Designing a nanobody against acylphosphatase

Target sequence: MKRRVHVLVYGRVQGVFFRDFTRRQAHRFGVKGWVRNLMDGSVEIMAEGDEENLKLFLDEVRKGPPLAVVEKLDVEWMDFKGEFLDFRITF

Starting nanobody sequence: QVQLVESGGGSVQAGGSLRLSCAASGSTSNILLTGWYRQAPGKQRELVAAIYDDGSTNYADFVKGRFTISRDNAKNTVYLQMNSLKPEDTAVYYCKALSLSDDPRGDAIDYWGQGTQVTVSS

Predicted starting complex, target first:
């Protein structure tokens, strides 16, 4: 069952390999979408995929890469749109 | 190590056109994404347009139909063609490039140019 999720990641999450980590986890779990750094210091993710794989992907995002400190995730679940063909780091 | 040099800014009357250039030099083979941001006085920088290494593009909603981003791979240069300029487009325009680190596990690295002023008079 395919779903869509919008995520805001707060904490020490920029300059710690978070965007590339997120892309690697998305590839691992067959998740499509994008990740970007926001000007307020947070990381934003839009992701689509199978609901169970999205949950596993989010578990990894919540852990973060070794240098990151994830303090909060704001997660919004949405209906699948089929918008994405790959997972990209973007602006 | 990537260096970005913007050019092409200046003053123009409303309705006019400008073409911005962003020349990249240094270790450019790992650049995934190049784009333009702008910053008006008292505002935060905002994305204008971006182009990926595969040629796909992304535009901010306020740009639709007026600006075109393109790339000349032979010159390692990304262009922003700005048409139908409005006073609201007055800002410093910054080139940004996102490059992979040479480290196999490295993060993407952001590089910025120093900016070029665009002023649109009514």
């Amino acid at each position: 069952m395919k779903r869509r999720v919008h995520v805001l990641v707060y904490g020490r999450v920029q300059g710690v390999f978070f965007r590339d980590f997120t892309r690697r986890q998305a590839h691992r779990f067959g998740v499509k979408g994008w990740v970007r750094n926001l000007m307020d210091g947070s990381v934003e993710i839009m992701a689509e995929g199978d609901e169970e794989n999205l949950k596993l992907f989010l578990d990894e995002v919540r852990k973060g890469p070794p240098l990151a400190v994830v303090e909060k995730l704001d997660v919004e679940w949405m209906d699948f749109k089929g918008e994405f063909l790959d997972f990209r780091i973007t602006f | 190590q990537v260096q970005l040099v913007e050019s092409g800014g200046g003053s123009v009357q409303a309705g006019g056109s400008l073409r911005l250039s962003c020349a990249a030099s240094g270790s450019t083979s790992n650049i995934l994404l190049t784009g333009w941001y702008r910053q008006a006085p008292g505002k935060q920088r905002e994305l204008v347009a971006a182009i990926y290494d595969d040629g796909s593009t992304n535009y901010a909603d306020f740009v639709k139909g007026r600006f075109t981003i393109s790339r000349d791979n032979a010159k390692n240069t990304v262009y922003l063609q700005m048409n139908s300029l409005k006073p609201e487009d007055t800002a410093v325009y910054y080139c940004k490039a996102l490059s992979l680190s040479d480290d196999p596990r490295g993060d993407a690295i952001d590089y910025w140019g120093q900016g070029t002023q665009v002023t649109v008079s009514s």

The site of interest on acylphosphatase comprises helix residues R19, D20 and R23, strand residue N37, and loop residues F17, M39 and R88 through F91. Numbering runs sequentially along each chain, without an antibody scheme, and every replacement is in the binder. Nothing here is measured in a lab: both the structures and the verdicts come from computer prediction. The starting nanobody has no reliable docked position, so its residues have no assignable contacts. It is the first running best.

What happens with T to S at position 34 in CDR1 and D to R at position 110 in CDR3?

Prediction: The variant ranks lower than the start and is dropped. Trimming a methyl group and reversing a charge leave the docking uncertain, so no contact explains the decline.

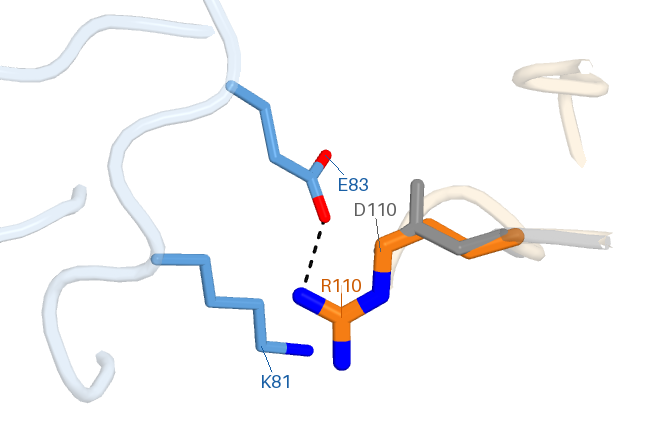
D to R at position 110 near target K81 and E83, with the old side chain gray, the new one orange and target residues blue. Dashes in these pictures mark polar contacts in a single prediction; the text counts only contacts that most of the models share.

How does CDR3 take G to L at position 106 and D to W at position 107?

Prediction: It underperforms in silico, and the start stays. The added hydrophobic bulk finds no dependable place on the target.

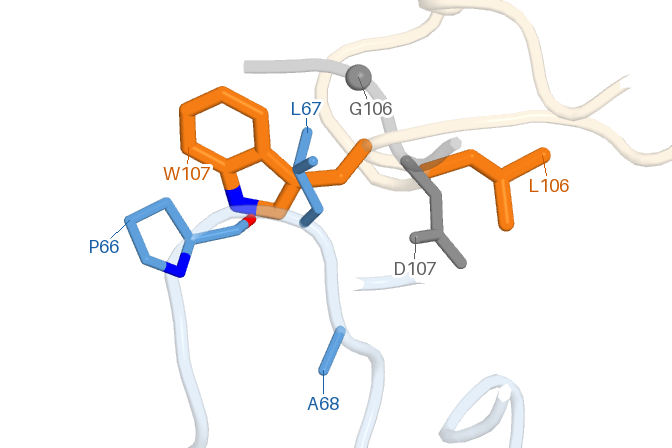
G to L at position 106 and D to W at position 107, with target P66, L67 and A68.

What about A to V at position 97 and D to M at position 107, both in CDR3?

Prediction: These replacements are predicted to diminish binding and are discarded. Both add nonpolar surface, but the binding mode remains unresolved.

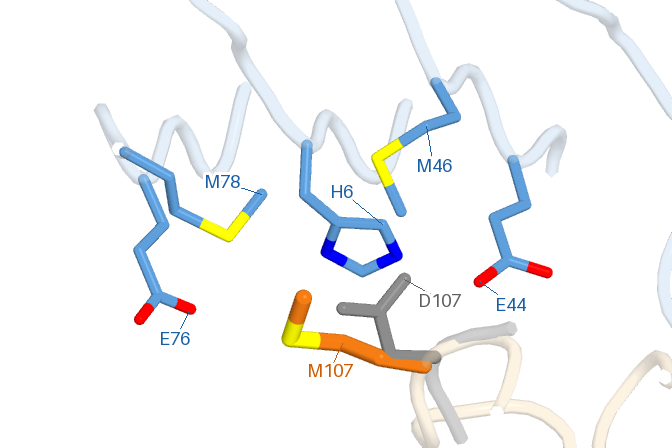
D to M at position 107, with target H6, E44, M46, E76 and M78.

What comes of L to K at position 33 in CDR1 and A to V at position 50 in CDR2?

Prediction: The start keeps its lead, as this variant ranks lower. With no trustworthy pose, neither the new charge nor the larger side chain can be blamed.

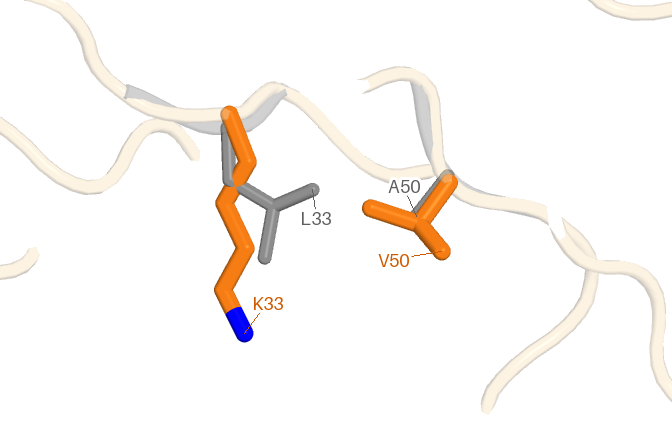
L to K at position 33 and A to V at position 50, with no target residue near enough to draw.

How does the binder fare with Y to W at position 52 in CDR2, plus K to M at position 96 and G to Y at position 106 in CDR3?

Prediction: The set is predicted to destabilize the complex and is left behind. Larger rings and one less charge do not settle the nanobody on any surface.

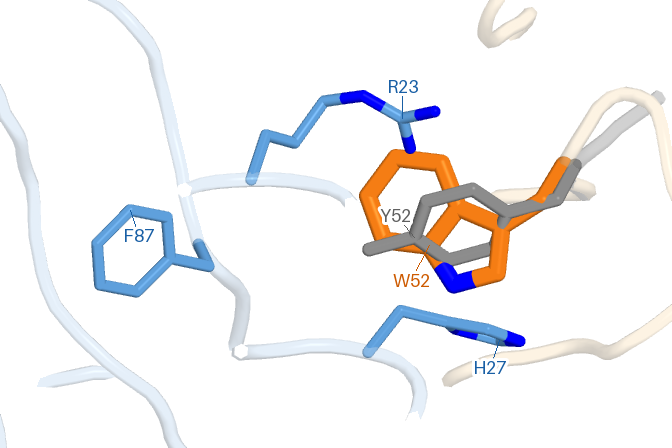
Y to W at position 52, with target R23, H27 and F87.

What follows from K to R at position 96 and D to Q at position 110 in CDR3?

Prediction: This pair underperforms the start in silico and is not kept. It preserves a positive charge and removes a negative one, with docking still in doubt.

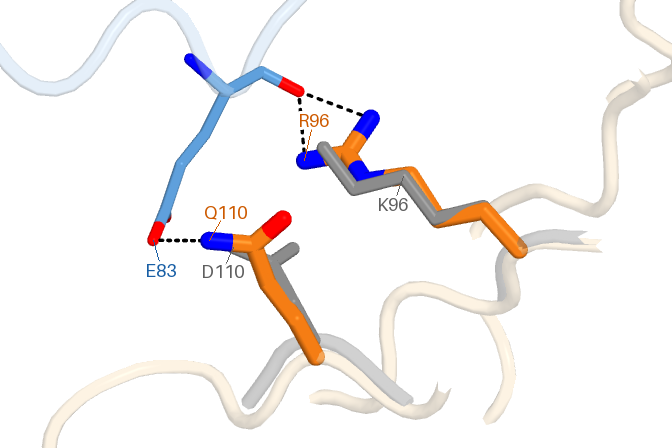
K to R at position 96 and D to Q at position 110, with target E83.

What is the effect of L to R at position 33 in CDR1 and L to A at position 100 in CDR3?

Prediction: The variant ranks lower, leaving the start in place. Two hydrophobic side chains are given up, but the model is too uncertain to say whether that is why.

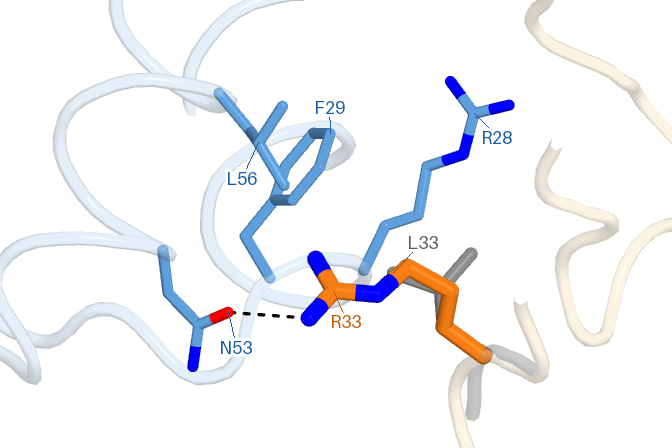
L to R at position 33, with target R28, F29, N53 and L56.

What happens with D to E at position 54 in CDR2 and D to Y at position 107 in CDR3?

Prediction: The variant ranks higher and becomes the running best. A defined pose emerges, in which binder E54 forms a salt bridge with target R88 and binder Y107 rests against target F17. The longer acid and the aromatic pairing may both help. Since W and M at 107 appeared in losing variants, hydrophobicity alone seems insufficient.

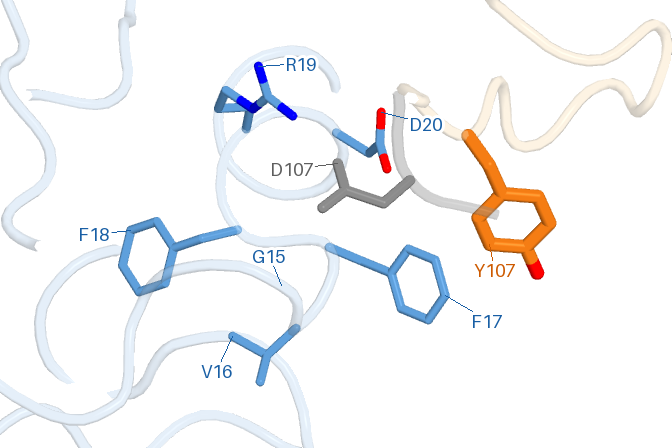
D to Y at position 107, with target G15 through D20, including F17.

What about L to K at position 33 and Y to E at position 52? Binder L33 lies against target T90 and F91, while binder Y52 leans on target R88 and hydrogen bonds to T90.

Prediction: The pair is predicted to destabilize the complex greatly and is set aside. The pose becomes unreliable, perhaps because, in this background, the charged side chains cannot make up for the lost packing.

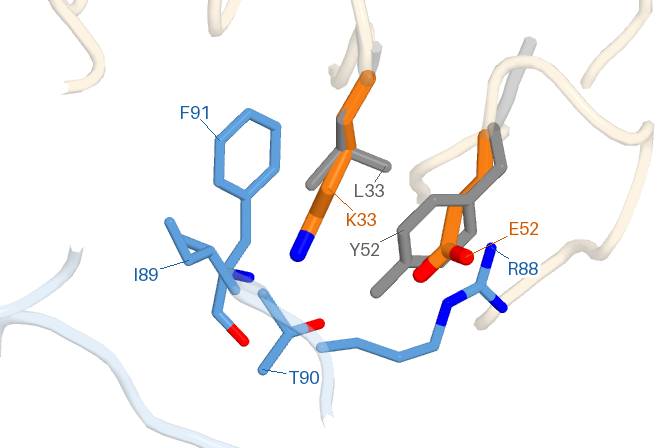
L to K at position 33 and Y to E at position 52, with target R88 through F91.

How do L to I at position 32 in CDR1 and R to W at position 105 in CDR3 fare? Binder L32 grazes target I89, and binder R105 has a backbone hydrogen bond with target R24.

Prediction: They are predicted to boost binding, and both join the running best. I32 has no consistent target contact, W105 packs against target R24, and binder L100 now meets target R23. A broad ring suits arginine's flat, charged end, which may contribute, though the replacements are not tested separately.

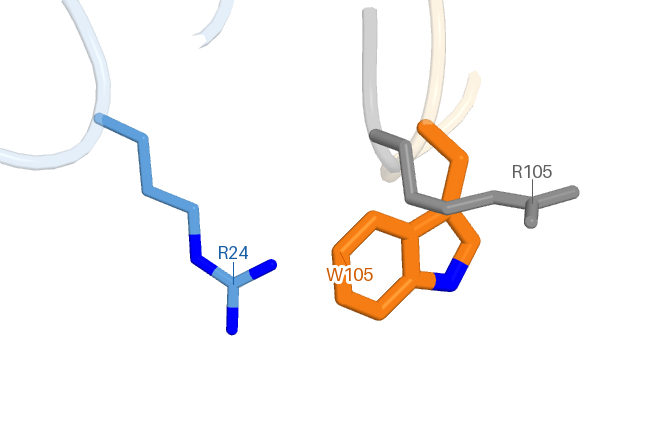
R to W at position 105, with target R24.

What comes of L to K at position 33, Y to E at position 52 and D to R at position 102 on this background? Binder L33 still contacts target T90 and F91, Y52 engages target R88 and T90, and D102 in CDR3 has no lasting partner.

Prediction: The variant outperforms the running best in silico by a wide margin and takes its place. Binder K33 hydrogen bonds to target T90 and the backbone of F91 while still packing against F91. Binder E52 forms a salt bridge with target R88, and E54 loses its own. Binder Y37, L98 and A108 gain packing with target M39, T90 and I89, respectively.

Lysine's greasy stem and polar tip seem well matched to this end of the target. Yet the same K33 and E52 ranked far lower earlier, so their value apparently depends on I32, W105, R102 or some combination. R102 makes no steady contact, leaving its role unexplained.

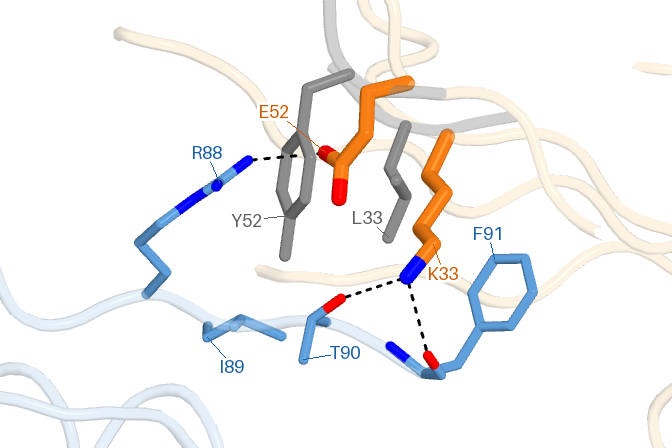
L to K at position 33 and Y to E at position 52, with target R88 through F91.

What follows from K to L at position 33, E to H at position 52 and G to H at position 106? Binder K33 bonds to target T90 and F91, E52 pairs with target R88, and G106 skims target D20.

Prediction: The variant ranks far lower and is dropped. L33 keeps the packing without the hydrogen bonds, H52 packs and hydrogen bonds with target R88, and H106 only brushes target D20 and R23. Binder E54 and S56 now engage R88, but binder Y37, L98 and L100 lose packing with target M39, T90 and I89. The new polar contacts apparently cannot offset these losses.

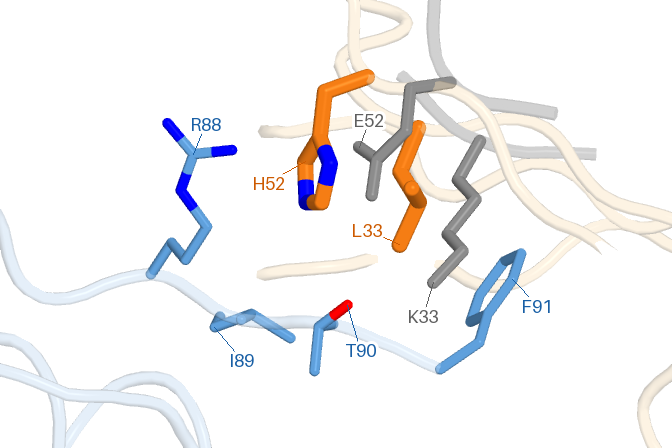
K to L at position 33 and E to H at position 52, with target R88 through F91.

How does the binder take A to N at position 50 and L to F at position 98 in CDR3? Binder A50 sits against target F91, and L98 against target I89, T90 and F91.

Prediction: Computed binding is sharply diminished, so neither is kept. No credible pose remains. A polar amide or a rigid ring may fit poorly in the close packing around target F91.

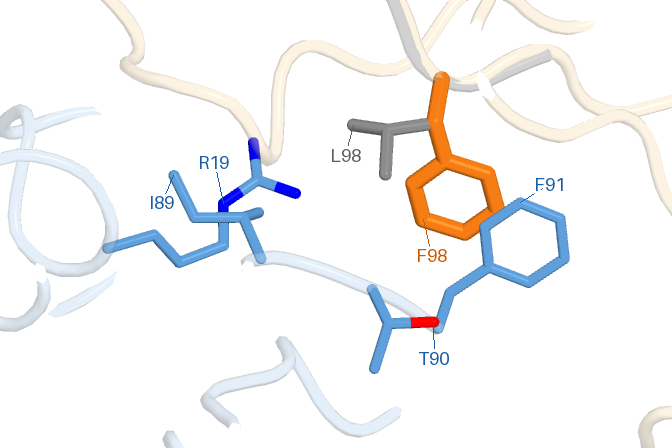
L to F at position 98, with target R19, I89, T90 and F91.

What about T to Y at position 34 and D to N at position 110? Binder T34 is just in reach of target F91, and D110 forms a salt bridge with target R19.

Prediction: The variant badly underperforms in silico, and the running best stands. The docking turns uncertain. Asparagine lacks the charge for the salt bridge and tyrosine may crowd its neighbors, so either could be responsible.

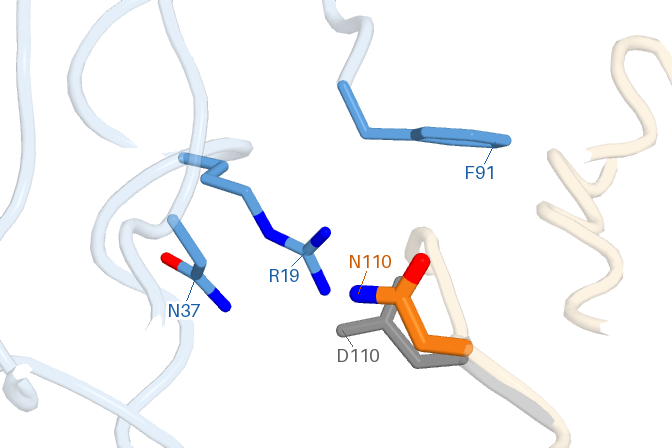
D to N at position 110, with target R19, N37 and F91.

What is the effect of K to I at position 33, S to Y at position 56 in CDR2 and S to A at position 99 in CDR3? Binder K33 bonds to target T90 and F91, while neither serine has a regular partner.

Prediction: They are predicted to destabilize the complex substantially and are discarded. I33 packs against target T90 and F91 without hydrogen bonding, Y56 and A99 gain no steady contact, and binder L100 loses target R23. The missing lysine tip is a plausible cause, though it is not isolated.

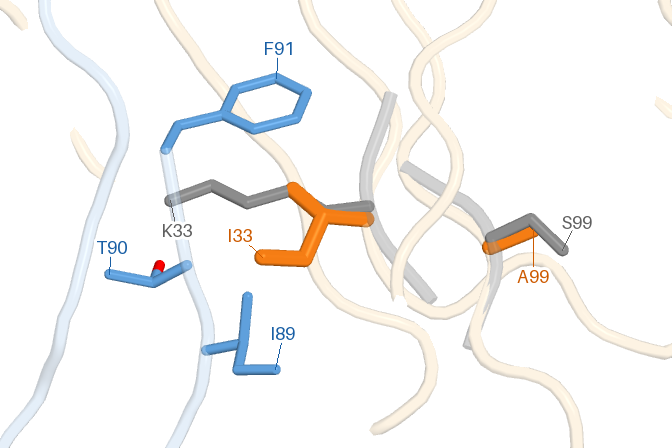
K to I at position 33 and S to A at position 99, with target I89, T90 and F91.

What happens with K to Y at position 96 and L to Y at position 100? Binder K96 lies along target F91, and L100 touches target R23 and I89.

Prediction: This variant ranks far lower and is not carried on. Its placement is unreliable, possibly because stiff rings cannot fit where more flexible side chains did.

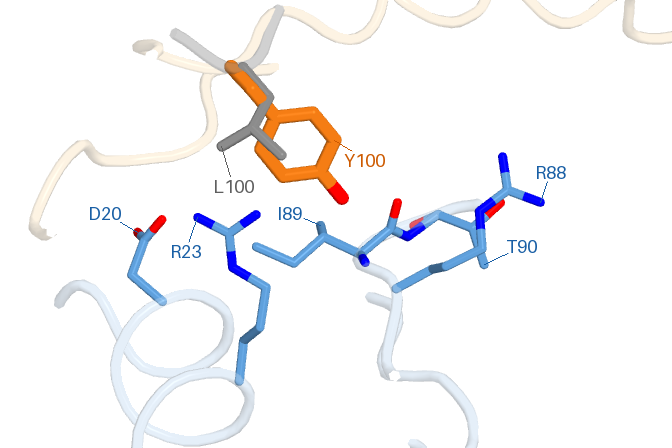
L to Y at position 100, with target D20, R23, R88, I89 and T90.

What comes of K to V at position 33 and G to A at position 106? Binder K33 bonds to target T90 and F91, and G106 lightly touches target D20.

Prediction: The pair is predicted to diminish binding greatly, leaving the running best unchanged. V33 retains only packing, A106 still grazes target D20, the pose shifts, and binder L100 loses target I89. As with L and I at 33, the absent hydrogen bonds probably matter, though losing glycine's flexibility could too.

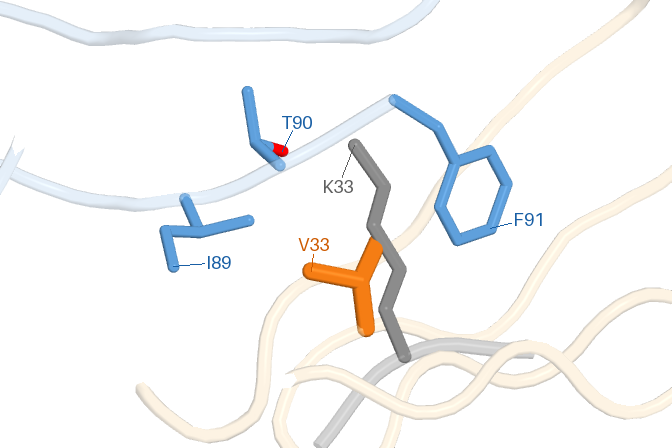
K to V at position 33, with target I89, T90 and F91.

How do G to S at position 35 in CDR1 and Y to G at position 107 fare? Binder G35 makes slight contact with target F91, and Y107 rests on target F17.

Prediction: The variant heavily underperforms in silico and is dropped. No dependable pose survives. Glycine removes the ring that met target F17, and serine may intrude near F91.

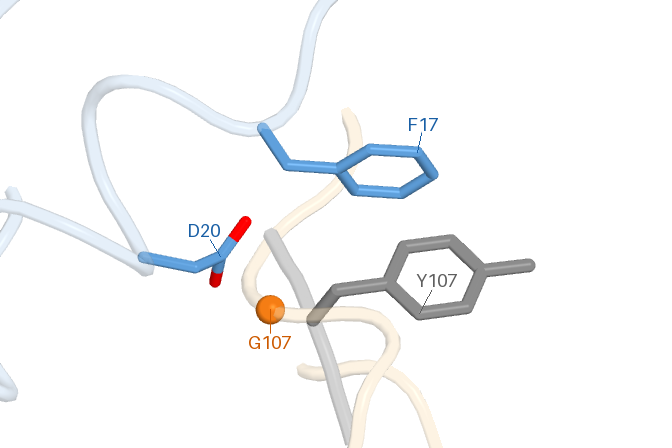
Y to G at position 107, with target F17 and D20.

The best design overall carries I32, K33, E52, E54, R102, W105 and Y107. It ranks far higher than the start and has a confidently predicted interface.

Final sequence: QVQLVESGGGSVQAGGSLRLSCAASGSTSNIIKTGWYRQAPGKQRELVAAIEDEGSTNYADFVKGRFTISRDNAKNTVYLQMNSLKPEDTAVYYCKALSLSRDPWGYAIDYWGQGTQVTVSS

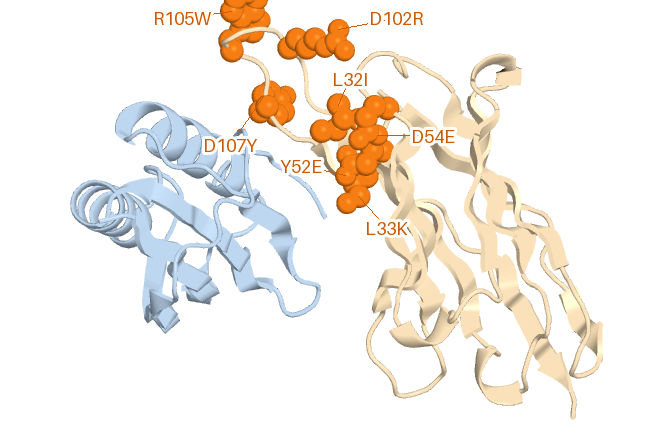
The whole final complex, with the target pale blue, the binder pale orange and side chains that differ from the start as orange spheres.

The predictions favor a binder that encloses the target's last residues, especially F91. Binder Y37, L47, A50, K96 and L98 surround that ring, and K33 adds both packing and hydrogen bonds to target T90 and F91. Aliphatic L98, L100 and A108 cover target I89, while framework Y37, R45 and W112 cover target M39. Around this core, the models favor acids at binder 52 and 110 for target R88 and R19, tyrosine at 107 for target F17, and a backbone hydrogen bond from binder A108 to target D20.

They disfavor variants with a purely hydrophobic residue in place of K33, no charge at 110, no ring at 107, or larger side chains at 34, 35, 50, 96, 98 and 100. Because every variant combines replacements, these preferences are inferences, and the same pair can rank very differently on another background.